Student: A tryptophan sits on a strand of this site, beside a helix rich in charged side chains. It belongs to a DUF4376 domain-containing protein from Pseudomonas, the target of a 71-residue minibinder.

The target sequence is: MSVFLRVQNNIATREPIPDFLPREPESLVDLSWTPVELGVQDCAWWPEENIEGELGVNKKWGAEVLTVDAARKVVTVARKQVAMTTAEKAARDSAIAAEWAERIATRRWSAETSGTTFGGMAIDTDDRSKLLINGAALRADRSADYVLRWKTSQGFVDLTAEQVLAVADAVSEHVQLCFDREDALLGAVAEGSITAVMLEEGWPA

The starting binder is: MSRELREAERLFFALMRVVRLAADQALAIVRRFLRDRREFIRFARMLARYFRSRGDWKNYREVRKVLRRVE

Modelled complex:
């Protein structure tokens, strides 16, 4: 509370306290005691009191309003709230949407690559695993006799061509469900209903 | 620094630099972007240290004003 404003004729202005005046608040409240040649007998320096509330939706800060409160010997300060332009709202909304979209894409990728199950078997869905599975599915499409030796966390298993195609379908479905959730969350961004909690929900297991 | 705080930082500076919002306006938006009050206080304290280290006293005081309301 070290900011003081000049009060003269019930009008407040932002002017520094003259160097020739003491800095004690009680000395600044009424300067009629000063020599007339200093030219400040009808002035005072009163403390600033910020009464500014929260900024409203679609508002920006405008001009500062200084209001003399003679009963309390303070100057209240608050900025006006002014409507944002259409361009300003669009820029704000675009920036917010871009950051949400990045968060959603990151969360989708995490869900997409965290694995899935097929017939009780854990299937890795990282990029390398997806490539290997899709390559094996191409072989399985060409050769009904194809057998894939697949490394799992519990050792190697043999997958028939039919089982390889079913695993590839399960992985594809898992990825699709992740993108379906991402699309739904982007819809929530567009509607303004998105929350941080929603990012943790609705992903395929 | 957590991923959530890093994301909040990008949003804050995009709002200030691209949209030209005041620091308290940008903080009000970031508050809604963060899940809870504790993370917001951590973020605002980080910003206060940043602005102080740069000698940006106008933005420092605006951030401190917001912090006093929520600490």
């Amino acid at each position: 509370m070290s900011v003081f404003l000049r009060v003269q004729n019930n009008i407040a202005t932002r002017e520094p306290i003259p160097d020739f005046l003491p800095r004690e608040p009680e000395s600044l409240v009424d300067l009629s005691w000063t020599p007339v040649e200093l030219g400040v007998q009808d002035c005072a320096w009163w403390p600033e009191e910020n009464i500014e509330g929260e900024l409203g939706v679609n508002k920006k800060w405008g001009a500062e309003v200084l209001t003399v409160d003679a009963a309390r010997k303070v100057v209240t300060v608050a900025r006006k709230q002014v409507a944002m332009t259409t361009a300003e709202k669009a820029a704000r909304d675009s920036a917010i949407a871009a950051e949400w979209a990045e968060r959603i894409a990151t969360r989708r990728w995490s869900a997409e690559t965290s694995g899935t199950t097929f017939g009780g078997m854990a299937i890795d869905t990282d990029d390398r695993s997806k490539l290997l599975i899709n390559g094996a599915a191409l072989r399985a499409d060409r050769s009904a006799d194809y057998v894939l030796r697949w490394k799992t966390s519990q050792g190697f298993v043999d997958l028939t061509a039919e089982q390889v195609l079913a695993v590839a379908d399960a992985v594809s479905e898992h990825v699709q469900l992740c993108f379906d959730r991402e699309d739904a969350l982007l819809g929530a961004v567009a509607e303004g209903s998105i929350t941080a909690v929603m990012l943790e929900e609705g992903w395929p297991a | 620094m957590s991923r959530e705080l890093r994301e909040a930082e990008r949003l804050f500076f995009a709002l200030m630099r691209v949209v030209r919002l005041a620091a308290d306006q940008a903080l009000a938006i970031v508050r809604r972007f963060l899940r809870d009050r504790r993370e917001f206080i951590r973020f605002a304290r980080m910003l206060a240290r940043y602005f102080r280290s740069r000698g940006d006293w106008k933005n420092y005081r605006e951030v401190r004003k917001v912090l006093r309301r929520v600490e």

Tutor: Every structure and binding effect here is computed, not measured. Each round changes the binder's running best, initially this starting design.

Student: The first round is R20D. Is predicted binding stronger or weaker?

Tutor: Much weaker. The binder's R20 lies in a loop with no steady hold on the target, yet with aspartate there the binder cannot be placed reliably. The contacts don't explain why.

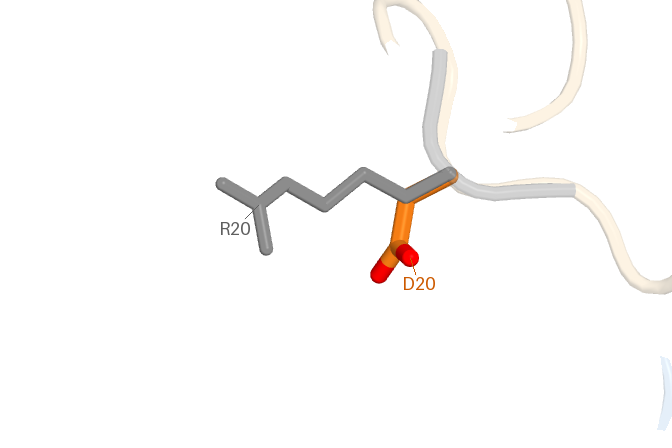
R20D is overlaid on the earlier pose, old side chain gray and new orange; target residues, blue in close-ups, are too distant to appear here. Here and below, any dashes link polar atoms that lie close in one sampled model; the text counts only contacts that most of the models share.

Student: True or false: R10V with R35L is predicted to bind less tightly than the running best.

Tutor: True, far less. R10, in the binder's first helix, rests against target E99 and forms salt bridges with E99 and E102, which valine cannot do. The binder's loop residue R35 only grazes target A196 and E200. No dependable pose emerges; the lost charge pairing is a plausible cause, but neither change is isolated.

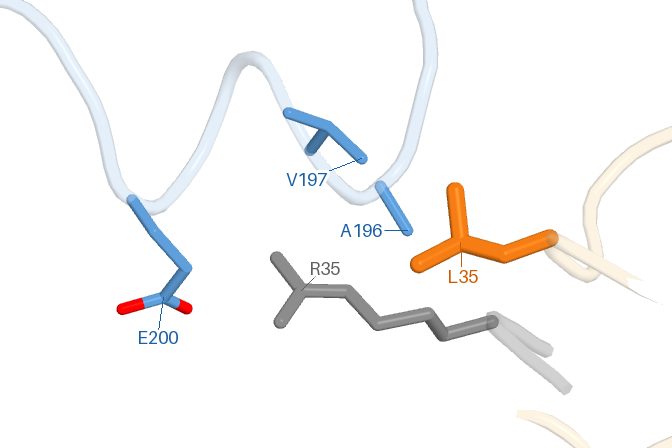
R35L is shown with target A196, V197 and E200.

Student: Is the R32E variant expected to outperform the running best at binding?

Tutor: No, it is expected to underperform. R32, in the binder's second helix, has no consistent target partner, and the glutamate variant's placement is uncertain, so the contacts offer no reason. The starting design stays.

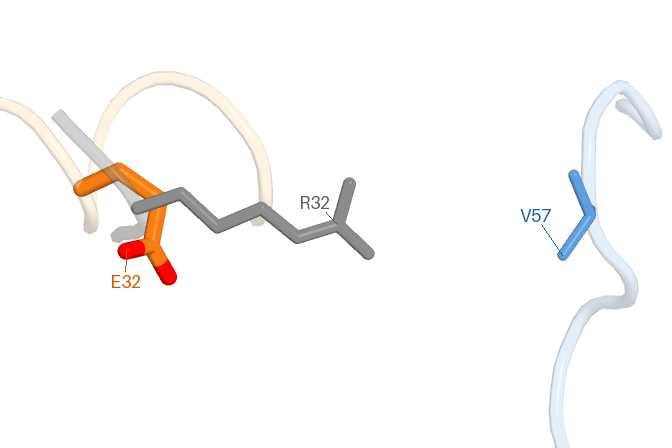
R32E is shown with target V57.

Student: Any predicted binding penalty from E7S with R20D?

Tutor: None; it's a large bonus, and the pair is carried forward. In the first helix, E7 gives up packing and a salt bridge with target R103, while S7 hydrogen-bonds to target E99. In the loop, D20 gains a salt bridge with target K60. Binder L11, V19 and L21 gain packing against target A95, E88 and K60 respectively, though binder D24 loses target W61 and binder I29 loses target R92.

R20D alone fares badly, so its effect depends on position 7. Perhaps a small, neutral serine suits the target's nearby glutamates and lets the binder settle where D20 reaches the lysine. E7S alone is untested.

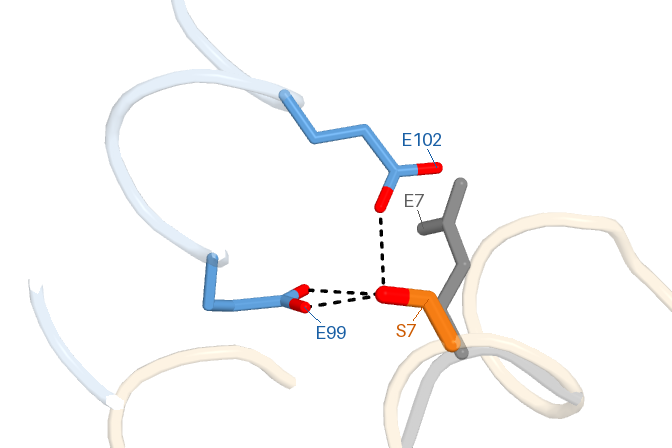
E7S is shown with target E99 and E102, the old binder overlaid on the new pose.

Student: Does F33H make modelled binding stronger or weaker?

Tutor: Much weaker. F33, in the binder's second helix, nestles against target E99, W100 and R103, and its backbone hydrogen-bonds to R103. Histidine yields no convincing pose. Its smaller, more polar ring probably fits less well against the tryptophan and the carbon stems of those charged side chains.

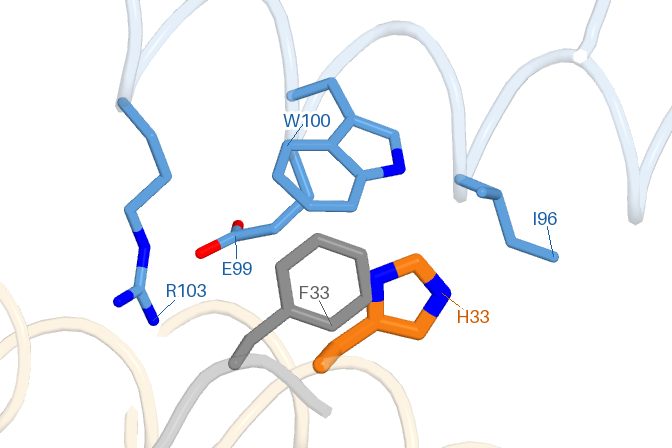
F33H is overlaid on the earlier pose with target I96, E99, W100 and R103.

Student: True or false: A22S loosens predicted binding.

Tutor: True, greatly. The binder's loop residue A22 sits against target W61, whereas serine only brushes W61 and R79. Binder D24 regains its hydrogen bond to W61 and I29 its contact with target R92, but binder L21 leaves target K60. A plain methyl group seems to suit the tryptophan better than a hydroxyl that prefers water.

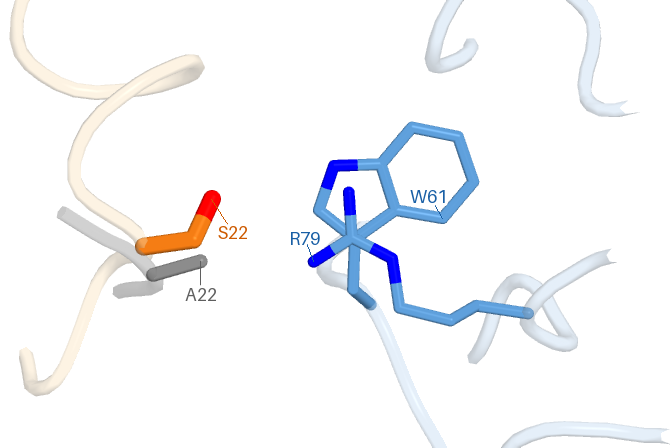
A22S is shown with target W61 and R79.

Student: Does V19S with Q25H outperform the running best in computed binding?

Tutor: No, it underperforms badly. V19, in the binder's first helix, packs against target E88, A91 and R92; serine hardly reaches E88. Q25, in the second helix, lies against target L55 and K60 and hydrogen-bonds to the backbone of K59 and W61; histidine keeps only L55. Either the lost packing or the lost hydrogen bonds could be responsible.

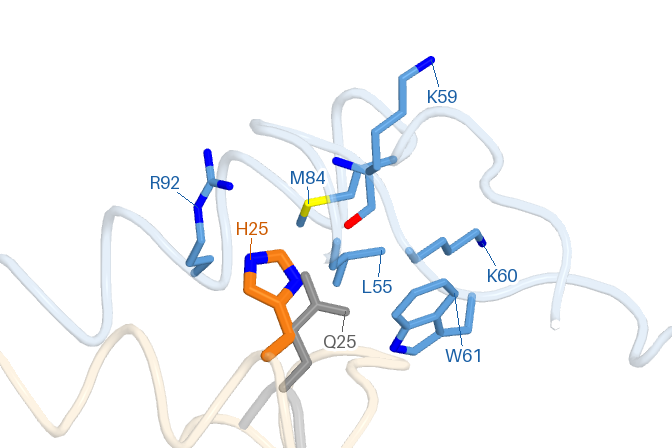
Q25H is shown with target L55, K59, K60, W61, M84 and R92.

Student: Any modelled binding penalty from S7F with A22P?

Tutor: Yes, a heavy one, and no reliable pose. Phenylalanine removes the hydroxyl that bonds to target E99 and adds bulk among charged residues. Proline constrains the binder's loop where alanine meets target W61. Their effects can't be separated here.

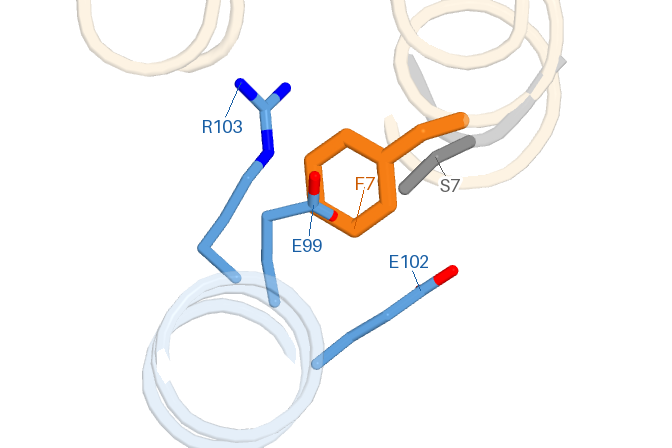
S7F is overlaid on the earlier pose with target E99, E102 and R103.

Student: Pick the word for L15Y's predicted binding: stronger or weaker?

Tutor: Weaker, by a lot. L15, in the binder's first helix, leans on target R92, and the tyrosine variant has no clear placement. Arginine's carbon stem can support a leucine, but there may be no room for a long, rigid ring.

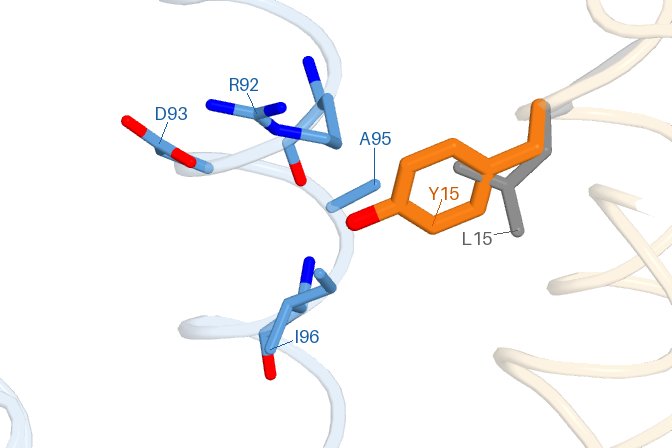
L15Y is overlaid on the earlier pose with target R92, D93, A95 and I96.

Student: True or false: the R10Q variant is expected to bind less tightly.

Tutor: True, by a wide margin. In the running best, R10 forms a salt bridge with target E102. Glutamine is polar but shorter and uncharged, and leaves the pose unresolved. This single change suggests that arginine's charge or reach matters.

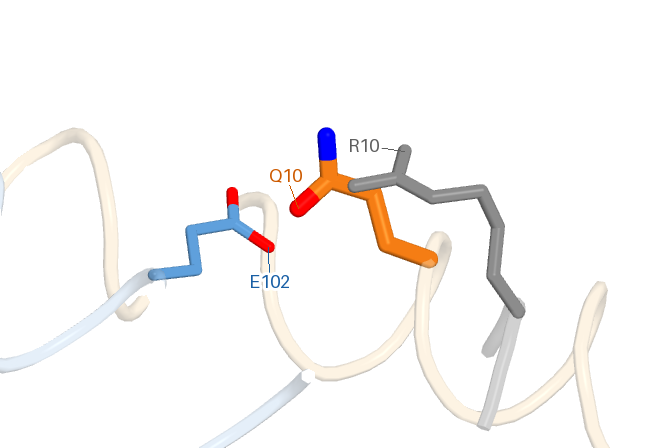
R10Q is overlaid on the earlier pose with target E102.

Student: Does V19L beat the running best at predicted binding?

Tutor: No, it falls far short. Valine fits against target E88, A91 and R92, while leucine gives no trustworthy pose. Both are hydrophobic, so size or branching is the likely difference.

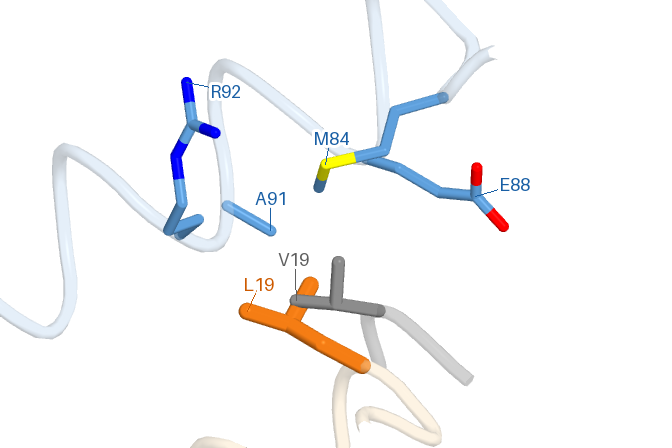
V19L is shown with target M84, E88, A91 and R92.

Student: Any computed binding penalty from R32E on the present running best?

Tutor: None; it's a bonus, and R32E joins E7S and R20D. Here the binder's R32 only skims target W100 and I194, and E32 has no steady partner. Elsewhere, binder K65 gains a salt bridge with target E52, so the benefit may be indirect. The same change hurts the starting design, a reversal that its own contacts don't explain.

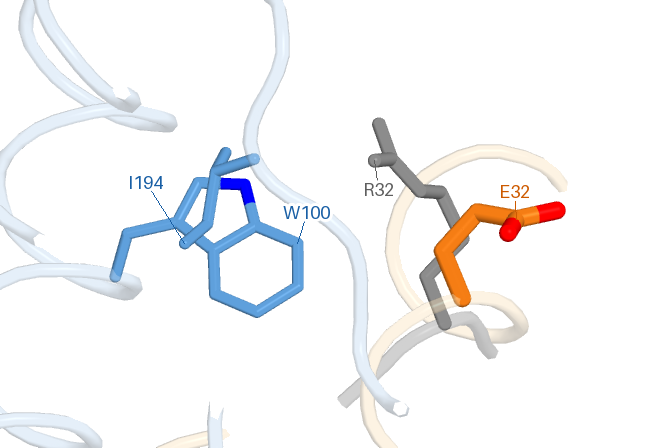
R32E is shown with target W100 and I194.

Student: With V19F and F33D, is expected binding stronger or weaker?

Tutor: Far weaker, with no settled pose. One change puts a large ring where valine meets target E88, A91 and R92. The other replaces the ring lying on target E99, W100 and R103 with a short acid. Crowding, lost packing and repulsion from E99 are all plausible, but neither change can be singled out.

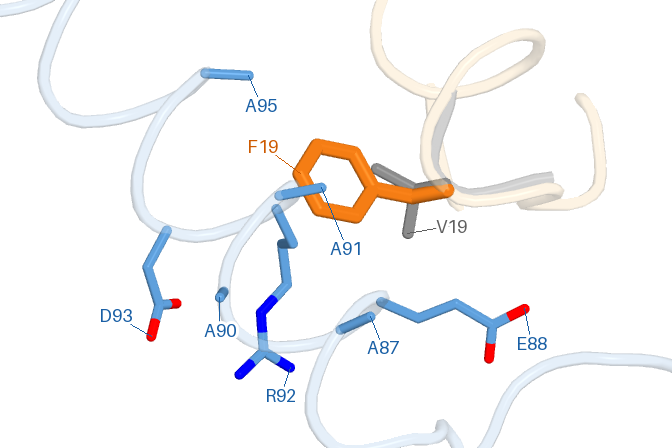
V19F is overlaid on the earlier pose with target residues including E88, A91, R92 and A95.

Student: True or false: D24N is modelled to bind less tightly than the running best.

Tutor: True, much less. D24, in the binder's second helix, forms a salt bridge with target R79, which asparagine reduces to a hydrogen bond. Binder R3 gains packing against target T106, but binder S7 loses a hydrogen bond to target E102, and D20 and L21 both lose target K60. Since the shape hardly changes, the negative charge probably matters.

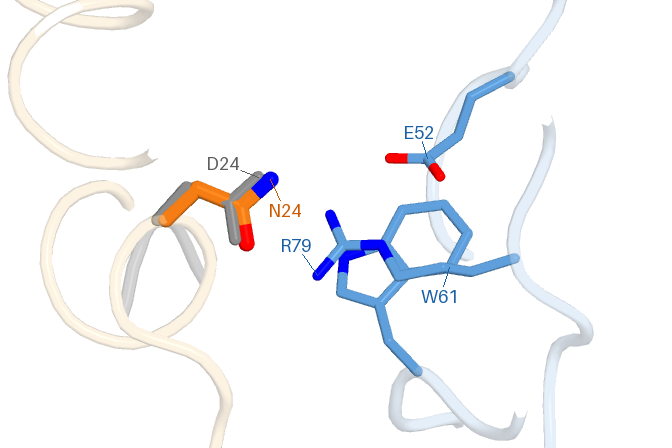
D24N is shown with target E52, W61 and R79.

Student: Is V19N predicted to outperform the running best at binding?

Tutor: No, it underperforms severely. Valine's packing against target E88, A91 and R92 gives way to an uncertain placement. A polar amide likely makes a poor substitute on that patch, and every replacement tried is consistent with a preference for something compact and nonpolar.

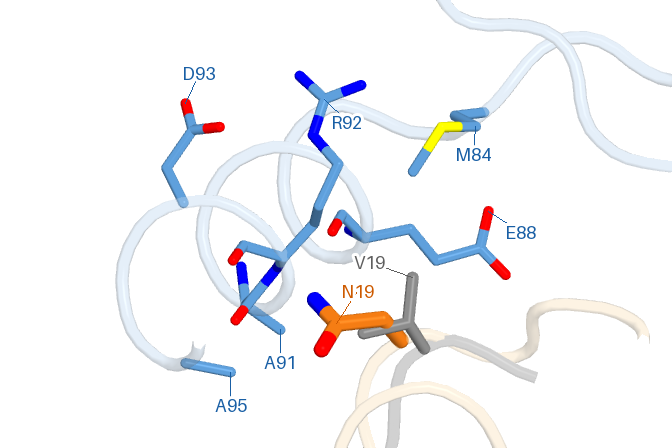
V19N is overlaid on the earlier pose with target residues including M84, E88, A91 and R92.

Student: Any predicted binding penalty from E62Q?

Tutor: None, and no bonus either, so the running best keeps E62. This glutamate, in the binder's fourth helix, forms a salt bridge with target R79, which glutamine scarcely touches. The bridge seems dispensable, perhaps because binder D24 also pairs with that arginine.

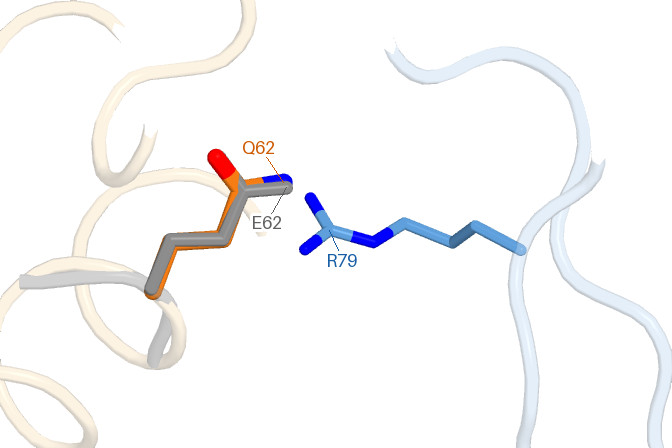
E62Q is shown with target R79.

Student: For A14W with D24Q, is computed binding stronger or weaker?

Tutor: Much weaker. In the binder's first helix, A14 just grazes target A95, whereas tryptophan packs against A91 and A95. However, Q24 loses the salt bridge with target R79 and merely brushes target E54 and W61. Binder L21 shifts from target K60 to M84 and R92, and binder Q25 also loses K60. The lost charge echoes D24N, though the tryptophan may contribute.

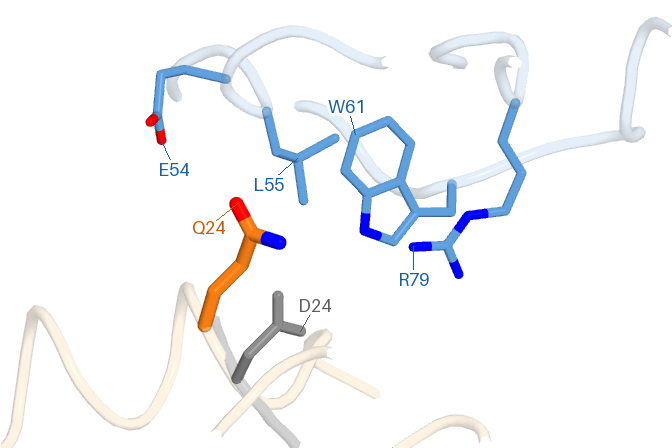
D24Q is shown with target E54, L55, W61 and R79.

Student: Which design ranks best overall?

Tutor: The one carrying E7S, R20D and R32E. It is predicted to bind far better than the start, with a confidently modelled interface.

Its sequence is: MSRELRSAERLFFALMRVVDLAADQALAIVREFLRDRREFIRFARMLARYFRSRGDWKNYREVRKVLRRVE

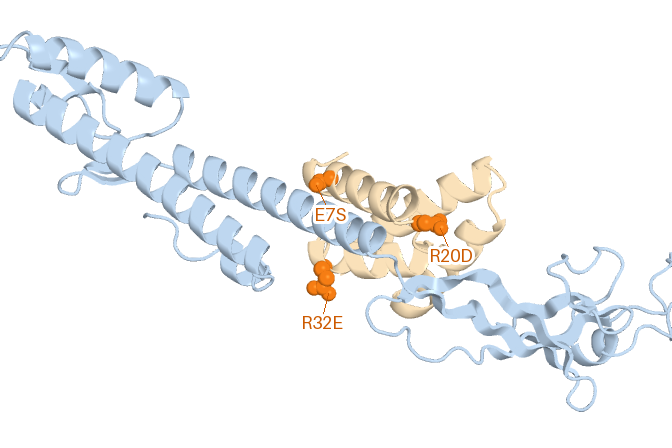
The whole final complex is shown with the target pale blue, the binder pale orange and the side chains that differ from the start as orange spheres.

Student: What does this target want from a binder?

Tutor: Along the target's helix, the predictions favor closely fitted nonpolar side chains: leucine at binder position 15 against R92, valine at 19 against E88, A91 and R92, and phenylalanine at 33 against E99, W100 and R103. Binder L11 and I29 add packing but are never varied. Facing target E99 and E102, the preferred pair is serine at 7 and arginine at 10.

On the target's strands, they favor alanine at binder position 22 against W61, aspartate at 24 for R79 and, less certainly, glutamine at 25 for the backbone of K59. Aspartate at 20, which pairs with target K60, is favored only alongside serine at 7, and glutamate at 32 only once both are present.

They disfavor extra bulk at binder positions 15 and 19, polar replacements at 19, 22 and 33, and removing the charge at 10 or 24.